Antibody Fv mutants against a Bacillus restriction endonuclease

Target, a restriction endonuclease from Bacillus (possibly a single domain): MNGRQFEEFLSCLYEFFGYKTEVTKGSGDFGADLILKDNNETIIVQAKRYSNKVSLQAVQEIVAAKKYYNANHAWVVTNNYFTAPARKLADANDVLLVDRDLLIKLSAQMNRQNNQQPTNLEQSSY

Starting Fv, numbered sequentially along each chain: VH: QVQLQQPGAELVKPGASVKLSCKASGYTFTKYFIHWVKQRPGHGLEWIGEIYPGSGNTNYNEKIQKKATLTADKSSSTAFMQLSSLTSEDSAVYYCARLNLLSSKDVWGAGTTVTVSS VL: DILLTQSPAILSVSPGERVSFSCRASQSIDNFLHWYQQRTNGSPRLLIKYVYHKASGIPSRFSGSGSGTDFTLSINSVESEDIANYYCQQLYDKTYTFGSGTKLEIK

This is the structural model for those sequences.
């Protein structure tokens, strides 16, 4: 999955879960730092597509961005995993880390609404 | 703002069926799962199942006997749970909730108290 | 089957004390665990998601910790409004099992 495909996947995921997306005036590898909005709360998000685990530096960046934008929440999203120091820093700063395992679960939930065949009464889907 | 409205109580006879409603407002009904949760008096919470109103797709708790059938009506923004072949063990409060794996905010109905009594 | 065991069933504490609620899973569920509060005659309310992350509007006195099979919800200074039942919930598989619950009482 290339960088554009990853970014498009994430956009679909955010919309499925009911978030409105806005591109911030900033730069990232895939064209934006994002703001997600849900019922007057704001979430600053940075997505990292890496071949290696995401280090604590990504968490440091989003903590700064959360303060700068006065956001209610901060997320780092990756198709990979986070290092132990990254998880410790995120926990200390209330940063949600969305790693590959969580993305798989979110994607499965999104795909469940598309992949279910009509069921008879005796055989519930999934 | 975002609300799930449930009737307060239902009195039903053993062996009958009841259809519980959960009317959503303040958000796009078809874009969020609705979950149903049972709570018997003096007991904890038990997850019954979920429905995605946009497609009608459902997922039920496989560990419990299926008593529930979940449906949704897009035009009225209302989710339904039909409970069949009622016994005294079905006497409980039934909650509907808008939950999702990413949101920091859940929304719960006030619950419907179902009493199964001869 | 994933079972969540909460202990003790009842916690009795004085106002201002620190209290901890235990939730133990029958298998590893990674960090896929939420905590809920339910006051008497009230609906459940999300407190903590994914072990550590406070839901919107949750007071800073609430915190979560743990991983794998052993999880803890803490209140660092109990207030009278915290009288409630507390439930953990696993989101590791599609059964979304709730724990047995712990009731918090004020002495």
């Amino acid at each position: 999955m290339n960088g554009r495909q990853f970014e498009e996947f994430l956009s679909c995921l955010y919309e499925f879960f009911g978030y409105k997306t806005e591109v911030t005036k900033g730069s990232g590898d895939f064209g934006a730092d994002l703001i997600l909005k849900d019922n007057n709360e704001t979430i600053i998000v940075q997505a990292k597509r890496y071949s290696n685990k995401v280090s604590l530096q990504a968490v440091q960046e989003i903590v700064a961005a959360k303060k700068y934008y006065n956001a209610n929440h901060a997320w780092v999203v990756t198709n990979n995993y986070f290092t132990a120091p990254a998880r410790k820093l995120a926990d200390a700063n209330d940063v949600l880390l969305v790693d590959r395992d969580l993305l798989i679960k979110l994607s499965a939930q999104m795909n469940r609404q598309n992949n279910q065949q009509p069921t008879n009464l005796e055989q519930s889907s999934y | 703002q975002v609300q799930l409205q449930q009737p307060g109580a239902e009195l039903v006879k053993p062996g009958a069926s009841v259809k519980l409603s959960c009317k959503a407002s303040g958000y796009t009904f078809t874009k969020y799962f609705i979950h149903w949760v049972k709570q018997r008096p003096g007991h904890g919470l038990e997850w019954i199942g979920e429905i995605y109103p946009g497609s009608g797709n459902t997922n039920y708790n496989e560990k419990i006997q299926k008593k529930a059938t979940l449906t949704a009506d897009k035009s009225s923004s209302t989710a339904f749970m039909q409970l069949s072949s009622l016994t005294s063990e079905d006497s409980a409060v039934y909650y509907c909730a808008r939950l999702n794996l990413l949101s920091s905010k859940d929304v719960w109905g006030a619950g419907t108290t179902v009493t199964v009594s001869s | 089957d994933i079972l969540l065991t909460q202990s003790p069933a009842i916690l009795s504490v004085s106002p201002g004390e620190r209290v901890s609620f235990s939730c133990r899973a029958s298998q590893s569920i990674d960090n896929f665990l939420h905590w809920y509060q339910q006051r008497t005659n009230g609906s459940p309310r999300l407190l903590i998601k994914y072990v550590y992350h406070k839901a919107s509007g949750i007071p800073s006195r609430f915190s979560g910790s743990g991983s794998g099979t052993d999880f803890t919800l803490s209140i660092n200074s109990v207030e009278s409004e915290d009288i409630a039942n507390y439930y953990c919930q696993q989101l590791y598989d599609k059964t979304y099992t709730f724990g047995s619950g712990t009731k918090l009482e004020i002495k």

All structures and binding changes here come from computer modelling of each variant's interface, not from measurement.

The first mutant had serine in place of light Asp93, a CDR-L3 residue that only grazed target Lys105. Predicted affinity increased, and this became the parent sequence. Serine was just as marginal a contact, and heavy Leu101 lost its packing on target Gln109, so the contacts did not explain the gain.

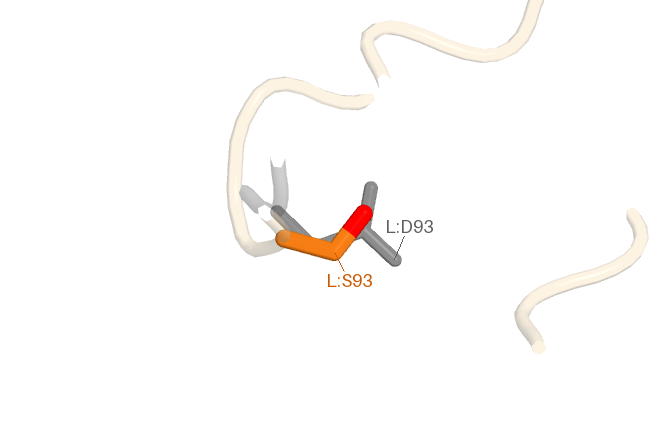
Serine (orange) in place of light Asp93 (gray), with no target residue near enough to be drawn in the blue used for the target. Dashes in these pictures mark polar contacts in a single prediction; the text counts only contacts that most of the models share.

Isoleucine was tried in place of heavy Lys31, which brushed target Glu15, Phe16, Phe17 and Gly18 from CDR-H1. The swap was predicted to weaken binding and was dropped. Isoleucine skimmed only Phe16 and Gly18, and may have lacked the reach and positive charge that suited a position near Glu15.

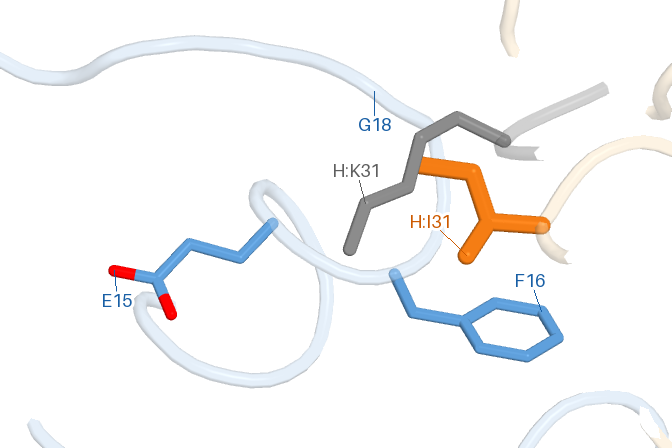
Isoleucine in place of heavy Lys31, with target Glu15, Phe16 and Gly18.

The next mutant carried histidine in place of heavy Phe33, whose ring lay against Gln109 and Gln113 on a target helix. Predicted affinity decreased sharply, and the parent sequence was retained. Histidine touched target Phe16 and Gln113 but not Gln109. Heavy Arg98 gained a salt bridge to target Asp38 and heavy Leu101 packed more widely, but heavy Ser55 lost its hydrogen bond to Gln113 and light Phe32 left target Asp101. The smaller, more polar ring probably seated the Fv less well.

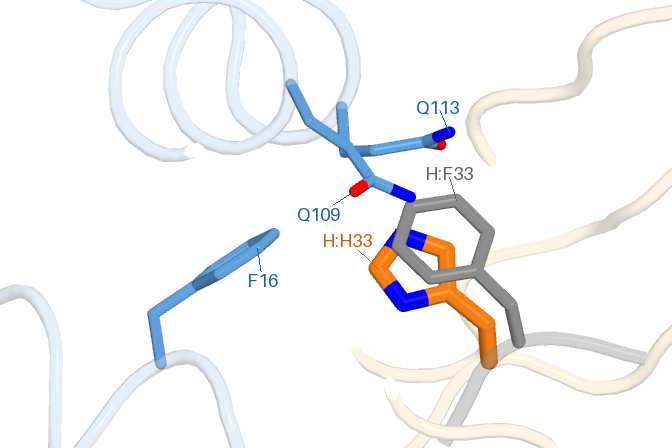
Histidine in place of heavy Phe33, with target Phe16, Gln109 and Gln113.

Arginine in place of heavy Phe33 changed the same contact with target Gln109 and Gln113. It was expected to reduce affinity greatly and was discarded. The model could not place this complex reliably, so no new contacts could be read. A flexible cation near target Arg112 was plausibly a poor substitute for a nonpolar ring.

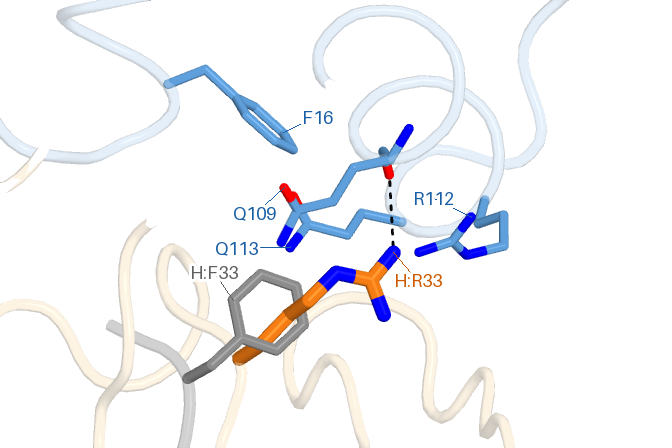
Arginine in place of heavy Phe33, with target Phe16, Gln109, Arg112 and Gln113.

In CDR-H3, tyrosine went in place of heavy Leu102, which nestled among target Phe17, Tyr19, Trp75 and Leu106. Binding was predicted to be far weaker, so leucine stayed. The modelled arrangement was again uncertain, but this hydrophobic cluster may have had no room for a larger ring bearing a hydroxyl.

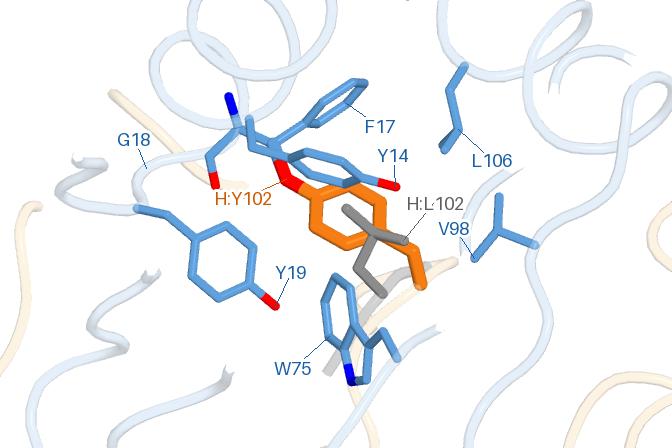
Tyrosine in place of heavy Leu102, with surrounding target residues including Phe17, Tyr19, Trp75 and Leu106.

Serine was put in place of heavy Gly26, a CDR-H1 residue whose backbone hydrogen-bonded to target Asn39. Predicted affinity was essentially unchanged, and the swap was not kept. The bond persisted, presumably because it needed no side chain.

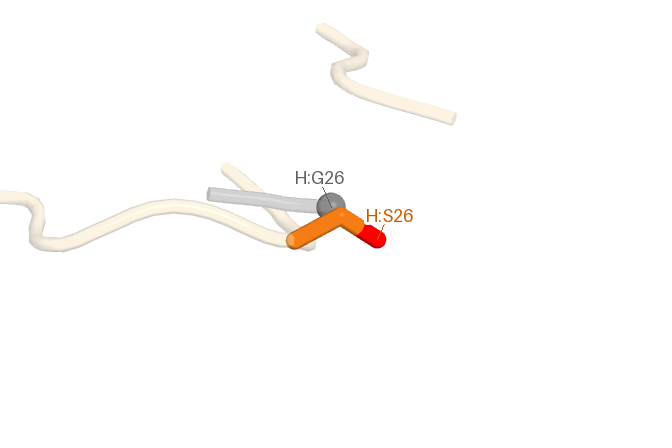
Serine in place of heavy Gly26, with no target residue near enough to be drawn.

Another mutant had isoleucine in place of light Leu91, which made a backbone hydrogen bond to target Lys105 from CDR-L3. This was expected to enhance affinity, and it joined the parent sequence. Isoleucine kept the bond and also packed against Lys105, while heavy Leu101 regained target Gln109. Branching closer to the backbone may have suited the local shape of the loop.

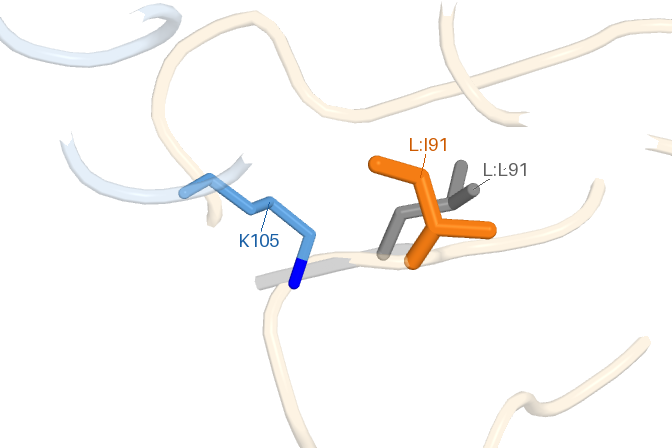
Isoleucine in place of light Leu91, with target Lys105.

Threonine was tested in place of heavy Asn100, which rested on target Phe17 from CDR-H3. Predicted affinity decreased, and asparagine was retained. Threonine made no consistent contact with the target, probably because it was too short to reach Phe17.

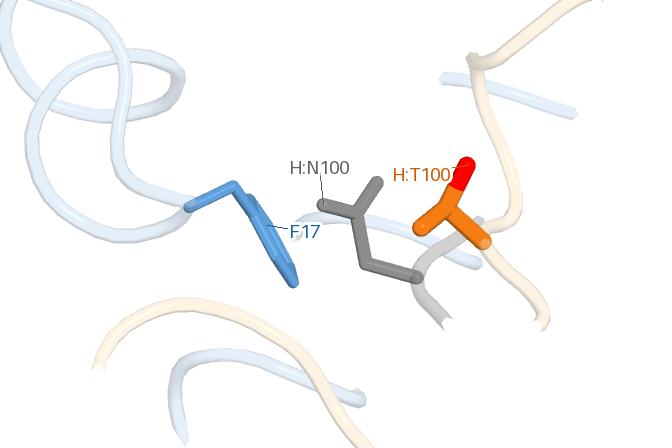
Threonine in place of heavy Asn100, with target Phe17.

In CDR-L2, lysine went in place of light Tyr52, which lay against Asp91 on a target helix. The mutant was predicted to bind more weakly and was set aside. Lysine still packed on Asp91 and even formed a salt bridge with it. An ion pair, costly to strip of water, may have been worth less here than the broad, rigid ring.

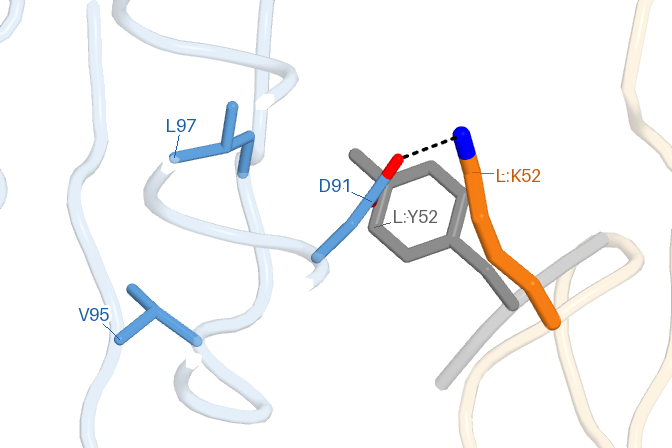
Lysine in place of light Tyr52, with target Asp91, Val95 and Leu97.

Nearby, tyrosine was tried in place of light Lys54, the salt-bridge partner of Asp94 in a target loop. The swap was expected to reduce affinity, so lysine stayed. Tyrosine packed on Asp94 and hydrogen-bonded to it through the backbone, which apparently did not make up for the lost charge pairing.

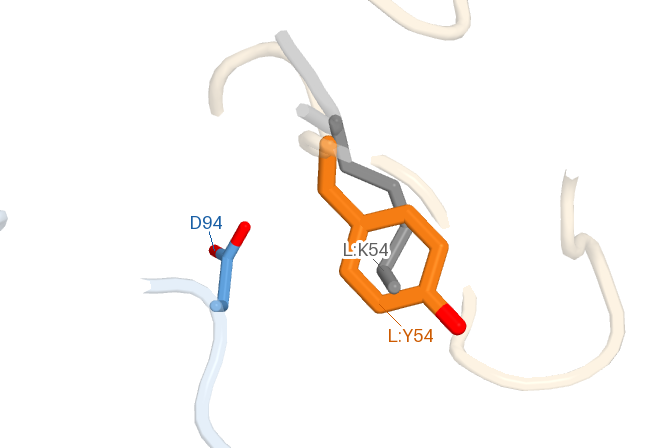
Tyrosine in place of light Lys54, with target Asp94.

The next mutant carried lysine in place of light Asp30, a CDR-L1 residue close to the similarly charged target Asp101. Predicted affinity increased, and the swap was carried forward. Lysine lay against Asp101 and formed a salt bridge, so turning repulsion into attraction was the likely cause. Elsewhere, heavy Tyr32 gained packing on target Gly18, and heavy Asn57 lost contact with target Gln116.

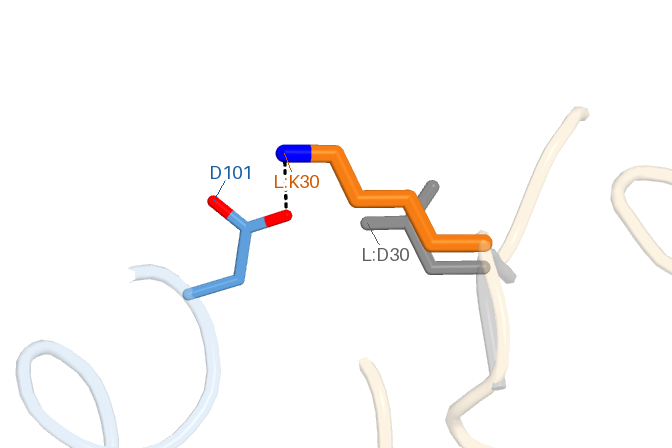
Lysine in place of light Asp30, with target Asp101.

Glutamine was then put in place of heavy Phe33, still packed on target Gln109 and Gln113. This was predicted to weaken binding and was rejected. Glutamine hydrogen-bonded to Gln109, and the backbones of heavy Thr30 and Lys31 bonded to Gln113. However, heavy Tyr32 lost its hold on target Gly18, and heavy Tyr52 traded target Phe16 for Gln109. Together with histidine and arginine, this suggested that polar groups could not replace the packing of the phenyl ring.

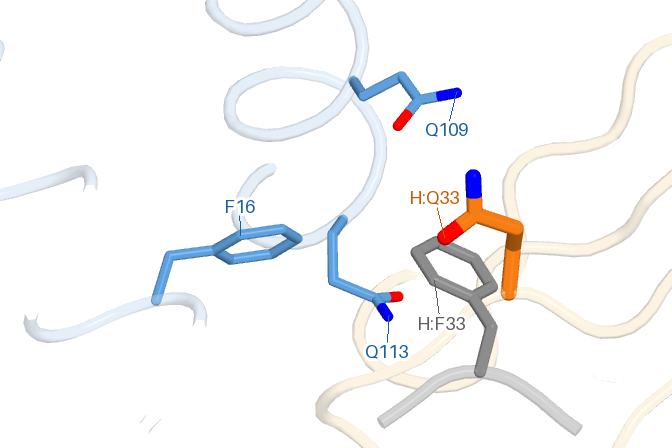
Glutamine in place of heavy Phe33, with target Phe16, Gln109 and Gln113.

In CDR-H2, threonine went in place of heavy Ser55, which hydrogen-bonded to target Gln113. Predicted affinity held steady, and the parent sequence kept serine. Threonine preserved the bond and added packing on Gln113, suggesting that the extra methyl group was tolerated but contributed little.

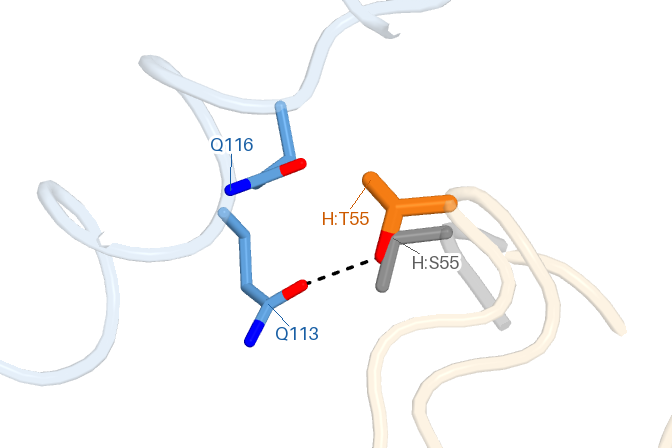
Threonine in place of heavy Ser55, with target Gln113 and Gln116.

Histidine was tested in place of heavy Asn100, which in the current parent sequence hydrogen-bonded to the backbone of target Phe17. The swap was predicted to strengthen binding and was adopted. Histidine kept that bond while packing on both Phe17 and target Tyr19. Heavy Lys31 gained a bond to the backbone of target Glu15 and heavy Leu101 reached Phe17, although light Tyr92 lost its backbone bond to target Lys105. The polar ring probably offered both the reach that threonine lacked and a flat face for the aromatic cluster.

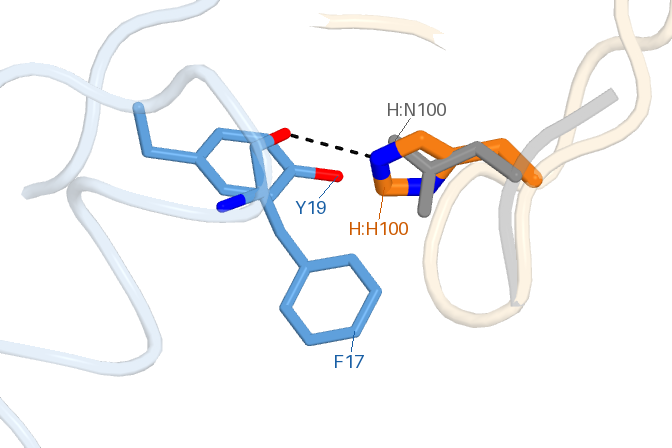
Histidine in place of heavy Asn100, with target Phe17 and Tyr19.

Further along CDR-H3, aspartate went in place of heavy Ser104, which hardly reached target His73. No real change in affinity was predicted, and the swap was left out. Aspartate hydrogen-bonded to His73 and packed against it, but heavy Tyr32 lost its packing on target Gly18, perhaps offsetting any gain.

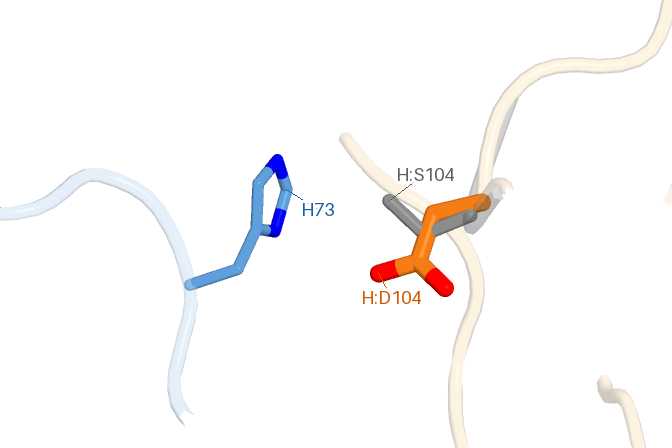
Aspartate in place of heavy Ser104, with target His73.

Valine was tried in place of light Ile91, which both packed on target Lys105 and bonded to it through the backbone. Predicted affinity stayed about level, so isoleucine remained. Valine kept the bond without the packing, light Ser93 gained a backbone bond to Lys105, and heavy Leu101 lost target Phe17. The branching shared by valine and isoleucine may therefore have mattered more than direct packing.

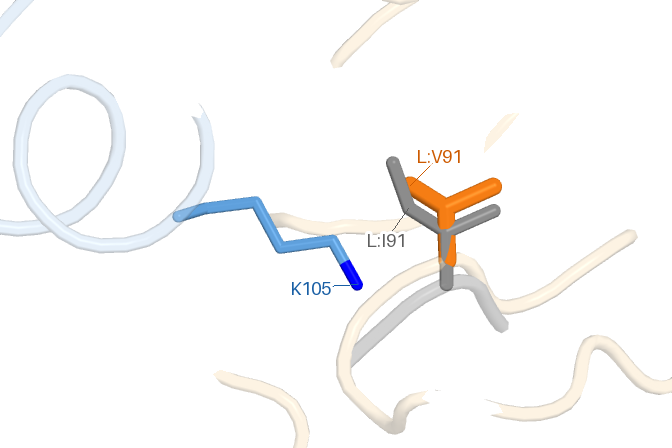
Valine in place of light Ile91, with target Lys105.

In CDR-L3, tyrosine went in place of light Lys94, which lay against target Arg112 despite their like charges. Binding was predicted to be much the same, and the swap was not carried forward. Tyrosine packed on Arg112 and hydrogen-bonded to it, while heavy Tyr32 lost its packing on target Gly18. The repulsion may have been mild, since both long side chains could turn their charges toward water.

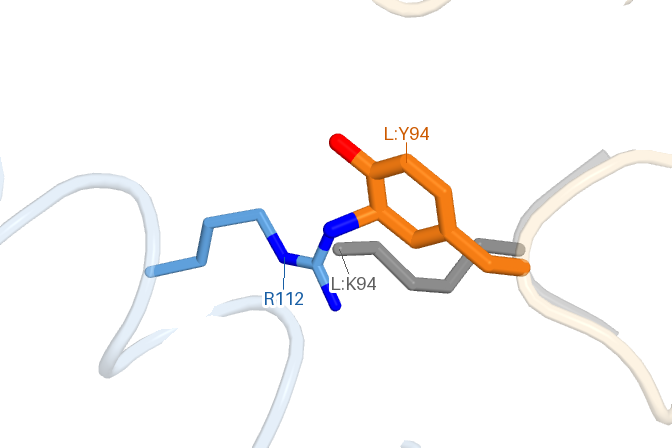
Tyrosine in place of light Lys94, with target Arg112.

The best design combined histidine in place of heavy Asn100 with lysine in place of light Asp30, isoleucine in place of light Leu91 and serine in place of light Asp93. Its interface was modelled with confidence, and its predicted affinity was far higher than that of the starting Fv.

Final Fv: VH: QVQLQQPGAELVKPGASVKLSCKASGYTFTKYFIHWVKQRPGHGLEWIGEIYPGSGNTNYNEKIQKKATLTADKSSSTAFMQLSSLTSEDSAVYYCARLHLLSSKDVWGAGTTVTVSS VL: DILLTQSPAILSVSPGERVSFSCRASQSIKNFLHWYQQRTNGSPRLLIKYVYHKASGIPSRFSGSGSGTDFTLSINSVESEDIANYYCQQIYSKTYTFGSGTKLEIK

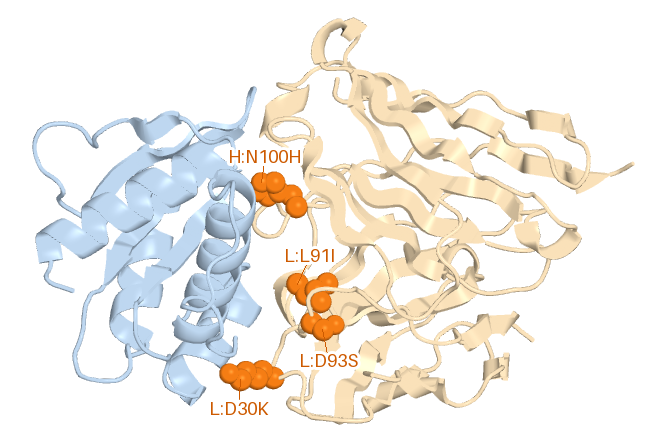
The final complex, with the target pale blue, the Fv pale orange and the side chains that differ from the start as orange spheres.

Overall, the predictions favored close nonpolar packing from the heavy chain: leucine at heavy 102 among target Phe17, Tyr19, Trp75 and Leu106, and phenylalanine at heavy 33 against target Gln109 and Gln113. Beside the hydrophobic cluster, heavy 100 did best with histidine, able both to hydrogen-bond and to pack, and heavy 31 preferred lysine to isoleucine near target Glu15.

On the light chain, the predictions favored lysines at 30 and 54, facing target Asp101 and Asp94, but tyrosine at 52, even opposite target Asp91. Near target Lys105, they favored isoleucine or valine at light 91 and serine over aspartate at light 93.

The changes to avoid, by these predictions, were polar or charged residues at heavy 33, a bulky ring at heavy 102, a short side chain at heavy 100 and a negative charge facing target Asp101. Extra contacts with target His73, Arg112 or Gln113 from heavy 104, light 94 or heavy 55 brought no predicted benefit.